# Side-chain changes at an antibody interface with FbpA

An aspartate projects from a helix of the Fur-regulated basic protein FbpA of *Lysinibacillus alkalisoli*, and in the starting model an antibody Fv cupped it with hydrogen bonds from one heavy-chain loop. All structures and binding effects described here were computed, and none was measured experimentally.

Target sequence: MAMRQRILTLLDQYAYDETTVSDTLDRLDNSSESLLIKRYQYLRNLVDQQHVSKKPVQMAATPSGQLKFLL

Starting Fv: VH: DVQLVESGGGLVQPGGSRKLSCAASGFNIHYAAIHWVRQAPEMGLEWVAYISAVLGKKYYGDTVKGRFTISRDNPKNTLFLQMTSLRSEDTAMYYCARESRIRPAPKQPMEYWGQGTSVTVSS VL: NIMLTQSPSSLAVSAGERVTMSCKSTQSLLYDEVDINLLAWYQQKPGQSPKLLIYWASNRASGVPDRFTGSGSGTDFTLTINSVQPEDLAVYYCHQNLEGNTFGGGTKLEIK

Predicted structure:
């Protein structure tokens, strides 16, 4: 599943605190895709608050309310 | 308190094998990247290997690639370095070191270090 | 492969003096995605394990006295000890983790 792999890559790439890592791992098998997208956005926002990225990852809602990555 | 304790060193003949252990306490080894770093007698530090936190990706220095294997046993909270085809140049103090968790940023420094275990490769 | 060259290889100073030492990289250590220089300084006192002093070129690690200052960017980095203390007798190593992991050869500091 693409969203699970994106979340795992973030957890491996950035040093999140231990509680954030354990909570996220526990949710991977028991969460809907929409909940995984929200978890990914949460993890991404913690990184983006460091404000050193020149092209942060962005998302937009579609007319149906789905979230899509802007590249 | 974060602690790392290396063990398993000793005298070994060239071409031999040795498995080092790094027992961790005060944190879960699954959630931290951990390195092996060595220091030959009266020499500088040389990076050997690391294993990444969640995905457990393994990386090796050029001088040990193909001969050394880093691994971990998450239930036992222990990191290993399996060394094979040992050479006199592998004689060193071997340290394990855990990366910092300063903030959610990539590329952390090595903040916590063990006391080391000595390996001597001599005929 | 990124190489780090430290200079001088050794120096001796009196307590209270200011010390500077250099670490030069064959490639820029700027990690452009988050705009940090991936250079750390480690202190190793005789008979001890290395200790993290400075990370990301200029940030002091927890518990490190403010007499230790890291500076520089790109390929040129400096560790400064503003007023050397007797307990600062050590070898100082720089380290990069932009691509792979590399230590410099070390600078040995002695106190006269």
């Amino acid at each position: 599943m693409a969203m699970r792999q994106r979340i795992l890559t973030l957890l491996d790439q950035y040093a999140y605190d231990e509680t954030t890592v354990s909570d996220t791992l526990d949710r991977l098998d028991n969460s809907s895709e929409s909940l995984l997208i929200k978890r990914y956005q949460y993890l991404r926002n913690l990184v983006d608050q460091q404000h050193v990225s020149k092209k942060p990852v962005q998302m937009a809602a579609t007319p149906s309310g789905q979230l899509k990555f802007l590249l | 308190d974060v602690q790392l304790v290396e063990s398993g060193g000793g005298l070994v003949q060239p071409g031999g094998s040795r498995k080092l252990s790094c027992a961790a306490s005060g944190f879960n080894i699954h959630y931290a990247a951990i390195h092996w770093v060595r220091q030959a007698p009266e020499m500088g530090l040389e990076w050997v290997a690391y294993i990444s936190a969640v995905l457990g990706k393994k990386y090796y220095g050029d001088t040990v690639k193909g001969r050394f294997t880093i691994s971990r046993d998450n239930p036992k909270n222990t990191l290993f370095l399996q060394m094979t085809s040992l050479r006199s140049e592998d004689t060193a103090m071997y340290y394990c070191a855990r990366e910092s968790r300063i903030r959610p940023a990539p590329k952390q420094p090595m903040e916590y270090w063990g006391q080391g275990t000595s390996v001597t490769v001599s005929s | 492969n990124i190489m780090l060259t430290q200079s001088p290889s050794s120096l001796a100073v009196s307590a209270g003096e200011r010390v500077t030492m250099s670490c030069k990289s064959t490639q820029s250590l700027l990690y452009d995605e988050v705009d940090i220089n991936l250079l750390a300084w480690y202190q190793q006192k005789p008979g001890q394990s290395p200790k993290l002093l400075i990370y990301w070129a200029s940030n002091r690690a927890s518990g490190v006295p403010d007499r230790f200052t890291g500076s520089g960017s790109g390929t040129d980095f400096t560790l400064t000890i503003n007023s050397v203390q007797p307990e600062d007798l050590a070898v100082y190593y720089c380290h990069q983790n932009l691509e792979g992991n590399t230590f410099g050869g070390g600078t040995k500091l002695e106190i006269k």

Residues are numbered sequentially along each chain, without an antibody numbering scheme. Antibody residues are marked heavy or light, and unmarked residues belong to the target. The aspartate, Asp12, faced CDR-H2. CDR-H1 lay against the helix bearing Glu18, CDR-H3 crossed the Tyr14–Tyr16 loop toward Leu46 and Gln50, and CDR-L1 reached Lys54. Each design was compared with its parent, the best design up to that point.

## 1. Heavy Tyr31Ala / light Val34Leu

Heavy Tyr31 lay across Glu18, Val21, Ser22 and Leu25, whereas light Val34 had no consistent partner. Replacing them with alanine and leucine left predicted affinity essentially unchanged, and the parent was kept.

The alanine touched only Glu18, while the leucine reached Gln50 and His51. Either the aromatic ring contributed little, or new packing elsewhere offset its loss.

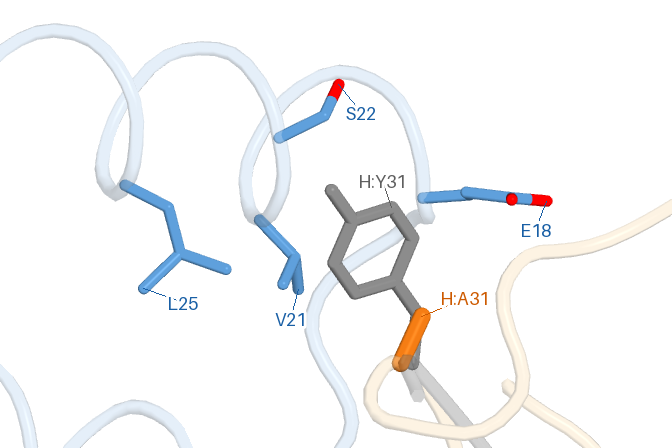
Heavy Tyr31Ala beside Glu18, Val21, Ser22 and Leu25, with the old side chain gray, the new one orange and target residues blue. Dashes in these pictures mark polar contacts in a single prediction; a bond that most other predictions lack is treated as absent in the text.

## 2. Heavy Ser52Arg / heavy Gln108Ser / light Asp32His

In the parent, heavy Ser52 hydrogen-bonded to Asp12, heavy Gln108 rested against Ala15, and light Asp32 formed a salt bridge with Lys54. With all three changed, the design was predicted to bind worse and was dropped.

It could not be placed reliably on the target. Arginine complements the charge of Asp12 but may have been too long for the serine's position, although the other changes could equally have been responsible.

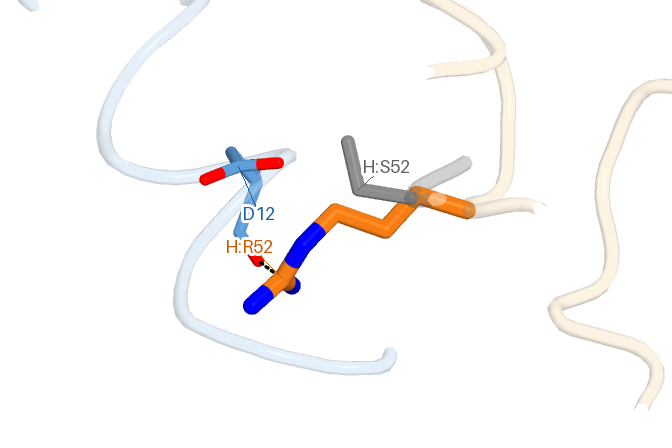
Heavy Ser52Arg next to Asp12.

## 3. Heavy Arg101Leu

Leucine replaced heavy Arg101, a CDR-H3 residue in contact with Ala15. Predicted affinity was lower, so the arginine stayed.

No dependable binding geometry emerged. Because Asp17 and Glu18 lay nearby, a positive side chain plausibly suited this acidic stretch better than a purely hydrophobic one.

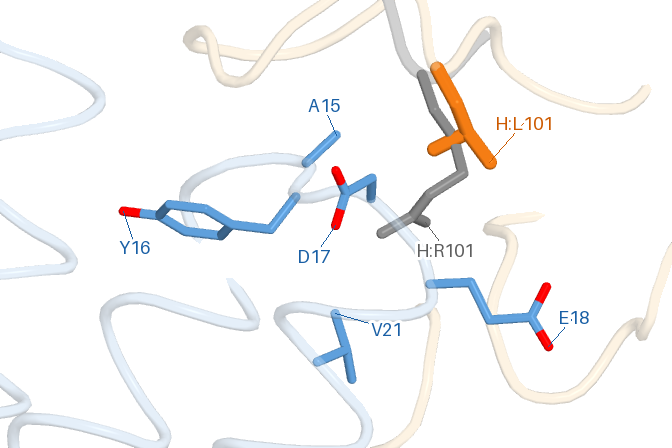
Heavy Arg101Leu with Ala15, Tyr16, Asp17, Glu18 and Val21.

## 4. Heavy Tyr31Asn

Heavy Tyr31, whose ring spanned the helix face from Glu18 to Leu25, was changed to asparagine. This design was predicted to bind better and became the parent.

The amide hydrogen-bonded to Glu18 and Ser22 while still touching Val21. Heavy Arg101 gained packing against Asp17 and Glu18, and heavy Lys57 formed a salt bridge with Asp12, although the backbone of heavy residues 53–55 lost its hydrogen bonds to that aspartate. The benefit may have come from polar bonds that alanine could not offer, or from this wider rearrangement.

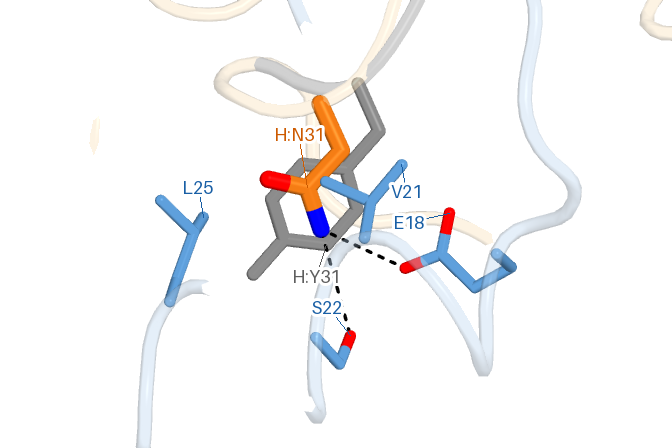
Heavy Tyr31Asn against Glu18, Val21, Ser22 and Leu25.

## 5. Heavy Asn31Asp / heavy Arg101Asn / heavy Pro104Tyr

These changes removed the heavy Asn31 amide bonded to Glu18 and Ser22, the heavy Arg101 charge paired with Glu18, and the heavy Pro104 ring nestled among Tyr16, Leu46, Val47 and Gln50. A much lower predicted affinity ruled the combination out.

Its placement was uncertain. Adding a negative charge near Glu18 while withdrawing a positive one was probably unfavorable, and tyrosine may have crowded the proline's site, but these effects were not separated.

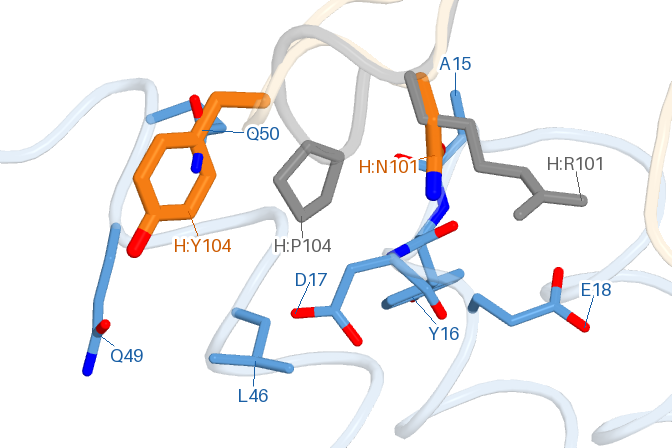
Heavy Pro104Tyr and heavy Arg101Asn, overlaid on the parent's pose, with Ala15 to Glu18, Leu46, Gln49 and Gln50.

## 6. Heavy Lys57Tyr / heavy Ser100Tyr

Tyrosines replaced heavy Lys57, the salt-bridge partner of Asp12, and heavy Ser100, which only grazed Ala15. The result was predicted to bind far worse, and neither was retained.

The model settled on no trustworthy arrangement. Loss of the charge pair and added bulk near the base of CDR-H3 were both plausible causes.

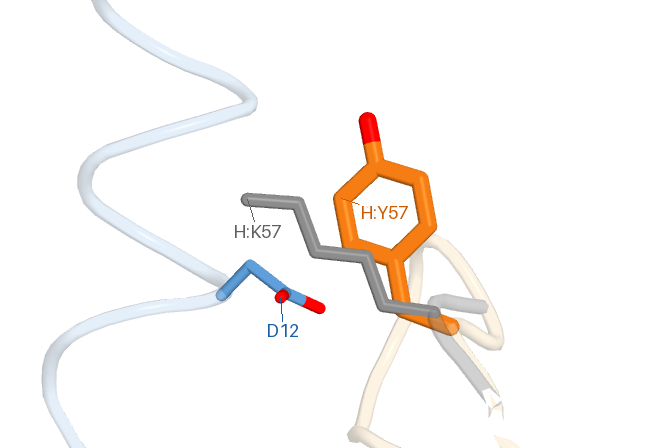
Heavy Lys57Tyr near Asp12.

## 7. Heavy Asn28Arg / heavy His30Tyr / light Glu33Leu

Before these changes, heavy Asn28 and heavy His30 brushed Glu18 and Leu25, respectively, and light Glu33 hydrogen-bonded to Tyr14. Predicted affinity came out lower, leaving the parent in place.

New contacts could not be assigned with confidence. A leucine side chain cannot hydrogen-bond as glutamate does, which may have mattered, as may the larger residues in CDR-H1.

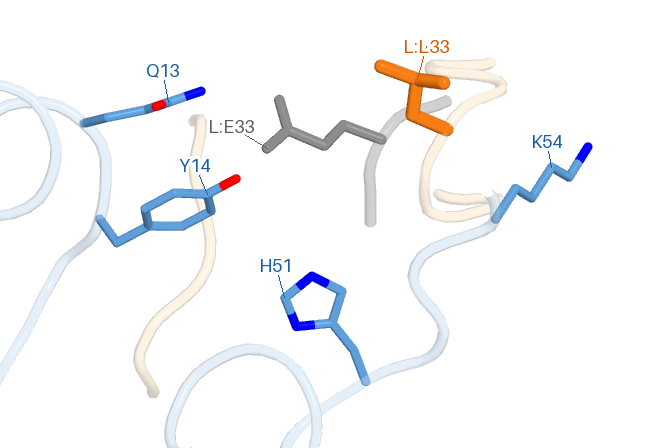
Light Glu33Leu with Gln13, Tyr14, His51 and Lys54.

## 8. Heavy Ala105Leu

Heavy Ala105, joined to Ala15 by a hydrogen bond between their backbones, was changed to leucine. Predicted affinity was higher, and the change was carried forward.

The backbone bond survived, and the longer side chain reached Gln50, as did light Val34, while heavy Pro104 lost contact with Val47. Leucine probably helped by covering more surface without disturbing the main-chain pairing.

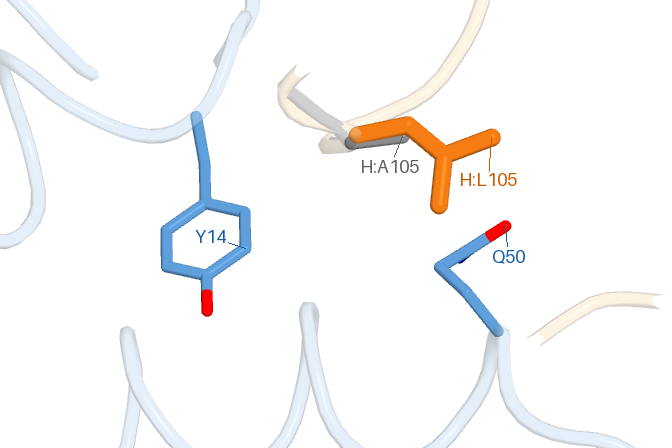
Heavy Ala105Leu with Tyr14 and Gln50.

## 9. Heavy Asn31Tyr

In the new parent, heavy Asn31 simply rested against Val21. Returning it to tyrosine gave a design predicted to bind worse, so asparagine remained.

The ring again covered Glu18, Val21, Ser22 and Leu25, but the salt bridge between heavy Lys57 and Asp12 disappeared. This mirrored design 4 and suggested that broader packing here could carry a cost elsewhere in the interface.

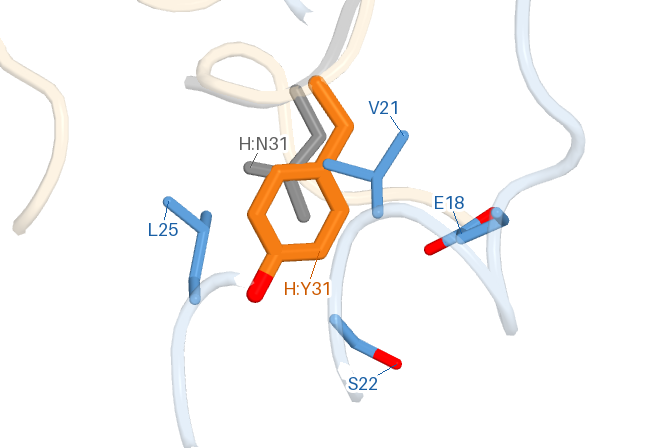
Heavy Asn31Tyr alongside Glu18, Val21, Ser22 and Leu25.

## 10. Heavy Phe27Tyr / heavy Asn31Asp / light Glu33Asp

Of the residues changed, heavy Phe27 skimmed Glu18, heavy Asn31 touched Val21, and light Glu33 lay against His51 with its backbone bonded to that of Val52. The design had a far lower predicted affinity and was discarded.

Heavy Tyr27 remained marginal, while heavy Asp31 brought its negative charge close to Glu18. Light Asp33 lost the Val52 bond and scarcely reached His51. Asp12 lost its salt bridge to heavy Lys57 but regained bonds to the CDR-H2 backbone. Repulsion from Glu18 would fit design 5 as well, although the loosened light-chain contact may have contributed.

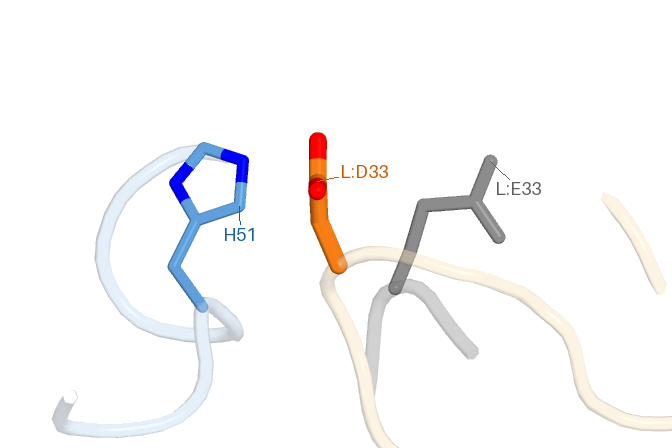
Light Glu33Asp beside His51.

## 11. Heavy Pro104Ile

Isoleucine took the place of heavy Pro104, which sat against Tyr16, Leu46 and Gln50. The design was predicted to bind about as well as the parent and was not adopted.

Isoleucine kept those neighbors and added Tyr14 and Val47. Heavy Arg103 gained a hydrogen bond to the Gln50 backbone, while light Val34 lost its hold on Gln50. The patch apparently accepted a branched aliphatic residue, but the extra contacts brought no clear advantage.

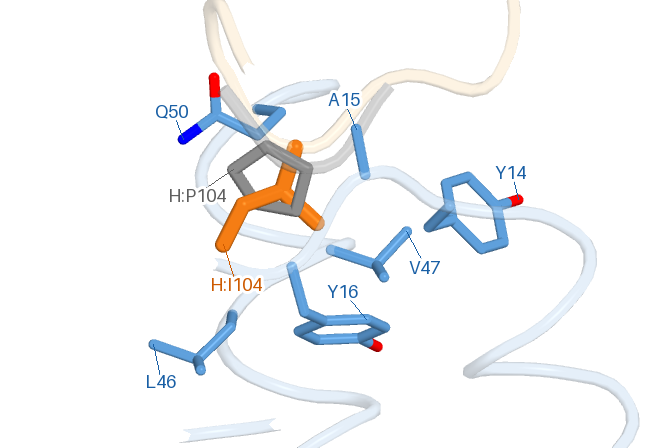
Heavy Pro104Ile among Tyr14, Ala15, Tyr16, Leu46, Val47 and Gln50.

## 12. Heavy Ser52Leu

Heavy Ser52, whose hydroxyl bonded to Asp12, was changed to leucine. Predicted affinity was much lower, and serine was retained.

No reliable complex was obtained. Leucine presumably removed the hydrogen bond and pressed nonpolar bulk against the carboxylate. Together with the arginine in design 2, this pointed to a need for a small hydrogen-bond donor.

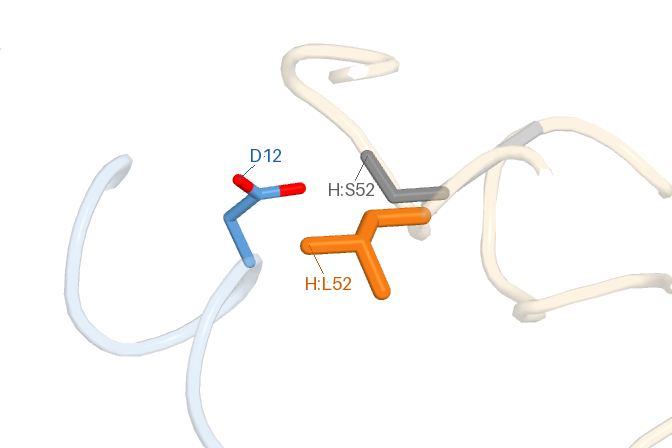
Heavy Ser52Leu next to Asp12.

## 13. Heavy Asn31Tyr / heavy Ala53Ser / heavy Pro104Ile

This design changed heavy Asn31, in contact with Val21; heavy Ala53, at the fringe of Leu11 and Asp12; and heavy Pro104, set against Tyr16, Leu46 and Gln50. It was predicted to bind better, and all three changes passed into the parent.

The tyrosine covered Glu18, Val21 and Ser22, and the isoleucine added Val47. Heavy Ser53 and heavy Val54 made backbone hydrogen bonds to Asp12, which lost its salt bridge with heavy Lys57. Alone, the tyrosine had been unfavorable and the isoleucine neutral, so the gain may have reflected either the serine or cooperation among the changes. Serine was never tested separately.

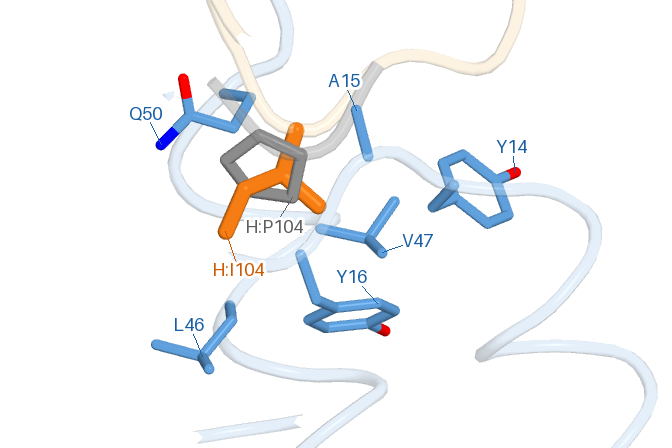
Heavy Pro104Ile with Tyr14 to Tyr16, Leu46, Val47 and Gln50.

## 14. Heavy Ile34Thr / heavy Pro106Lys

Threonine replaced heavy Ile34, which made no persistent contact with the target, and lysine replaced heavy Pro106, which lay against Gln13 and Tyr14. With its higher predicted affinity, this design became the parent.

The threonine remained out of steady contact and the lysine kept the proline's neighbors, so the contacts did not explain the gain. Altered loop flexibility or long-range attraction to the acidic site remained conjectures.

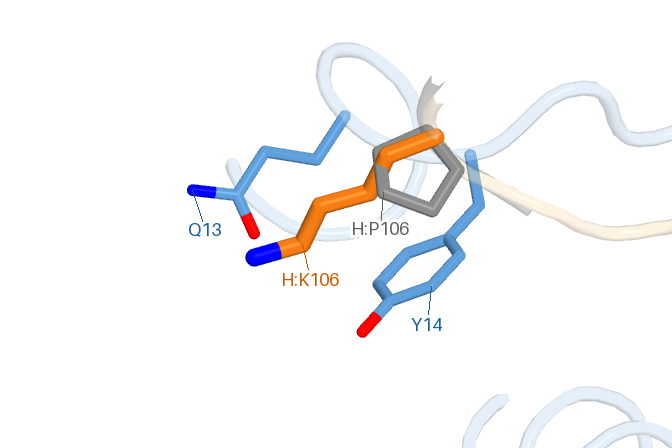
Heavy Pro106Lys beside Gln13 and Tyr14.

## 15. Light Asn101Phe

Light Asn101, a CDR-L3 residue without a regular target partner, was changed to phenylalanine. Predicted affinity hardly moved, and the parent was kept.

The ring found no lasting contact either, probably because the position lay too far from the target.

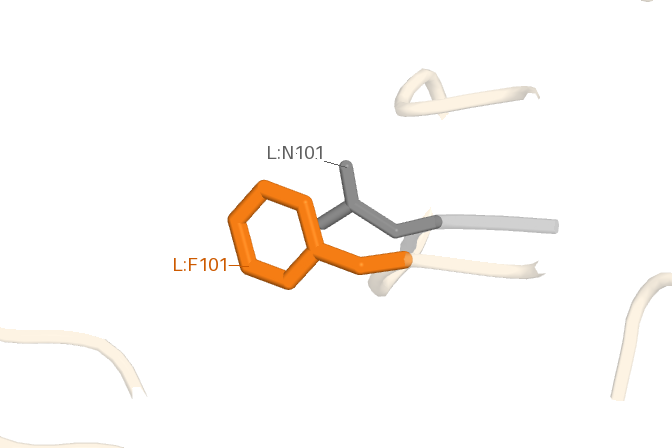
Light Asn101Phe, with no target residue near enough to be drawn.

## The final design and the preferences of the site

Design 14 was the best overall and was predicted to bind far better than the starting Fv, with moderate confidence in its modelled interface. It carried heavy Ile34Thr/Ala53Ser/Pro104Ile/Ala105Leu/Pro106Lys. Heavy position 31 had returned to tyrosine, and the light chain was unchanged.

Final Fv: VH: DVQLVESGGGLVQPGGSRKLSCAASGFNIHYAATHWVRQAPEMGLEWVAYISSVLGKKYYGDTVKGRFTISRDNPKNTLFLQMTSLRSEDTAMYYCARESRIRILKKQPMEYWGQGTSVTVSS VL: NIMLTQSPSSLAVSAGERVTMSCKSTQSLLYDEVDINLLAWYQQKPGQSPKLLIYWASNRASGVPDRFTGSGSGTDFTLTINSVQPEDLAVYYCHQNLEGNTFGGGTKLEIK

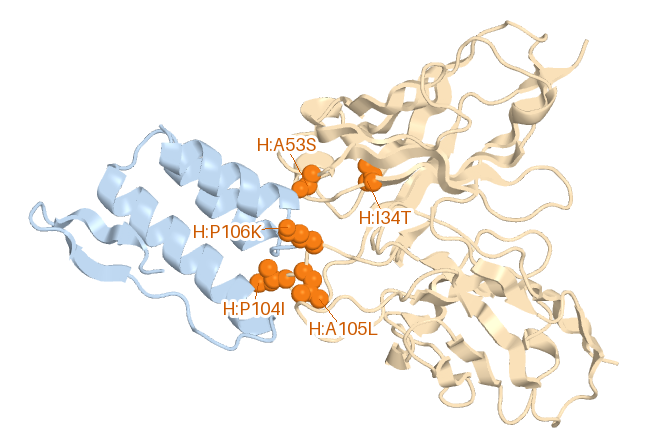
The final complex, with the target pale blue, the antibody pale orange and side chains that differ from the start as orange spheres.

The predictions favored a compact polar cradle for Asp12, formed by the heavy Ser52 hydroxyl and the backbone of heavy residues 53–55, with aliphatic heavy Val54 and heavy Leu55 covering Leu11 and Leu8. Near Glu18 they favored the positive charge of heavy Arg101. Heavy position 31 worked with uncharged residues: asparagine surpassed tyrosine in direct comparisons, although the best combination contained tyrosine.

In CDR-H3, the models preferred proline or isoleucine at heavy 104 against Tyr16 and Leu46, and leucine over alanine at heavy 105, whose backbone paired with Ala15. Heavy Arg103 supplied hydrogen bonds to Gln50, heavy Lys106 lay along Gln13 and Tyr14, and light Glu33 met His51 and Val52.

The predictions argued most directly against nonpolar bulk at heavy 52 and against exchanging heavy Arg101 for a hydrophobic residue. On the weaker evidence of combined changes, they also discouraged an acid at heavy 31, tyrosine at heavy 57, 100 or 104, and shortening or neutralizing light Glu33.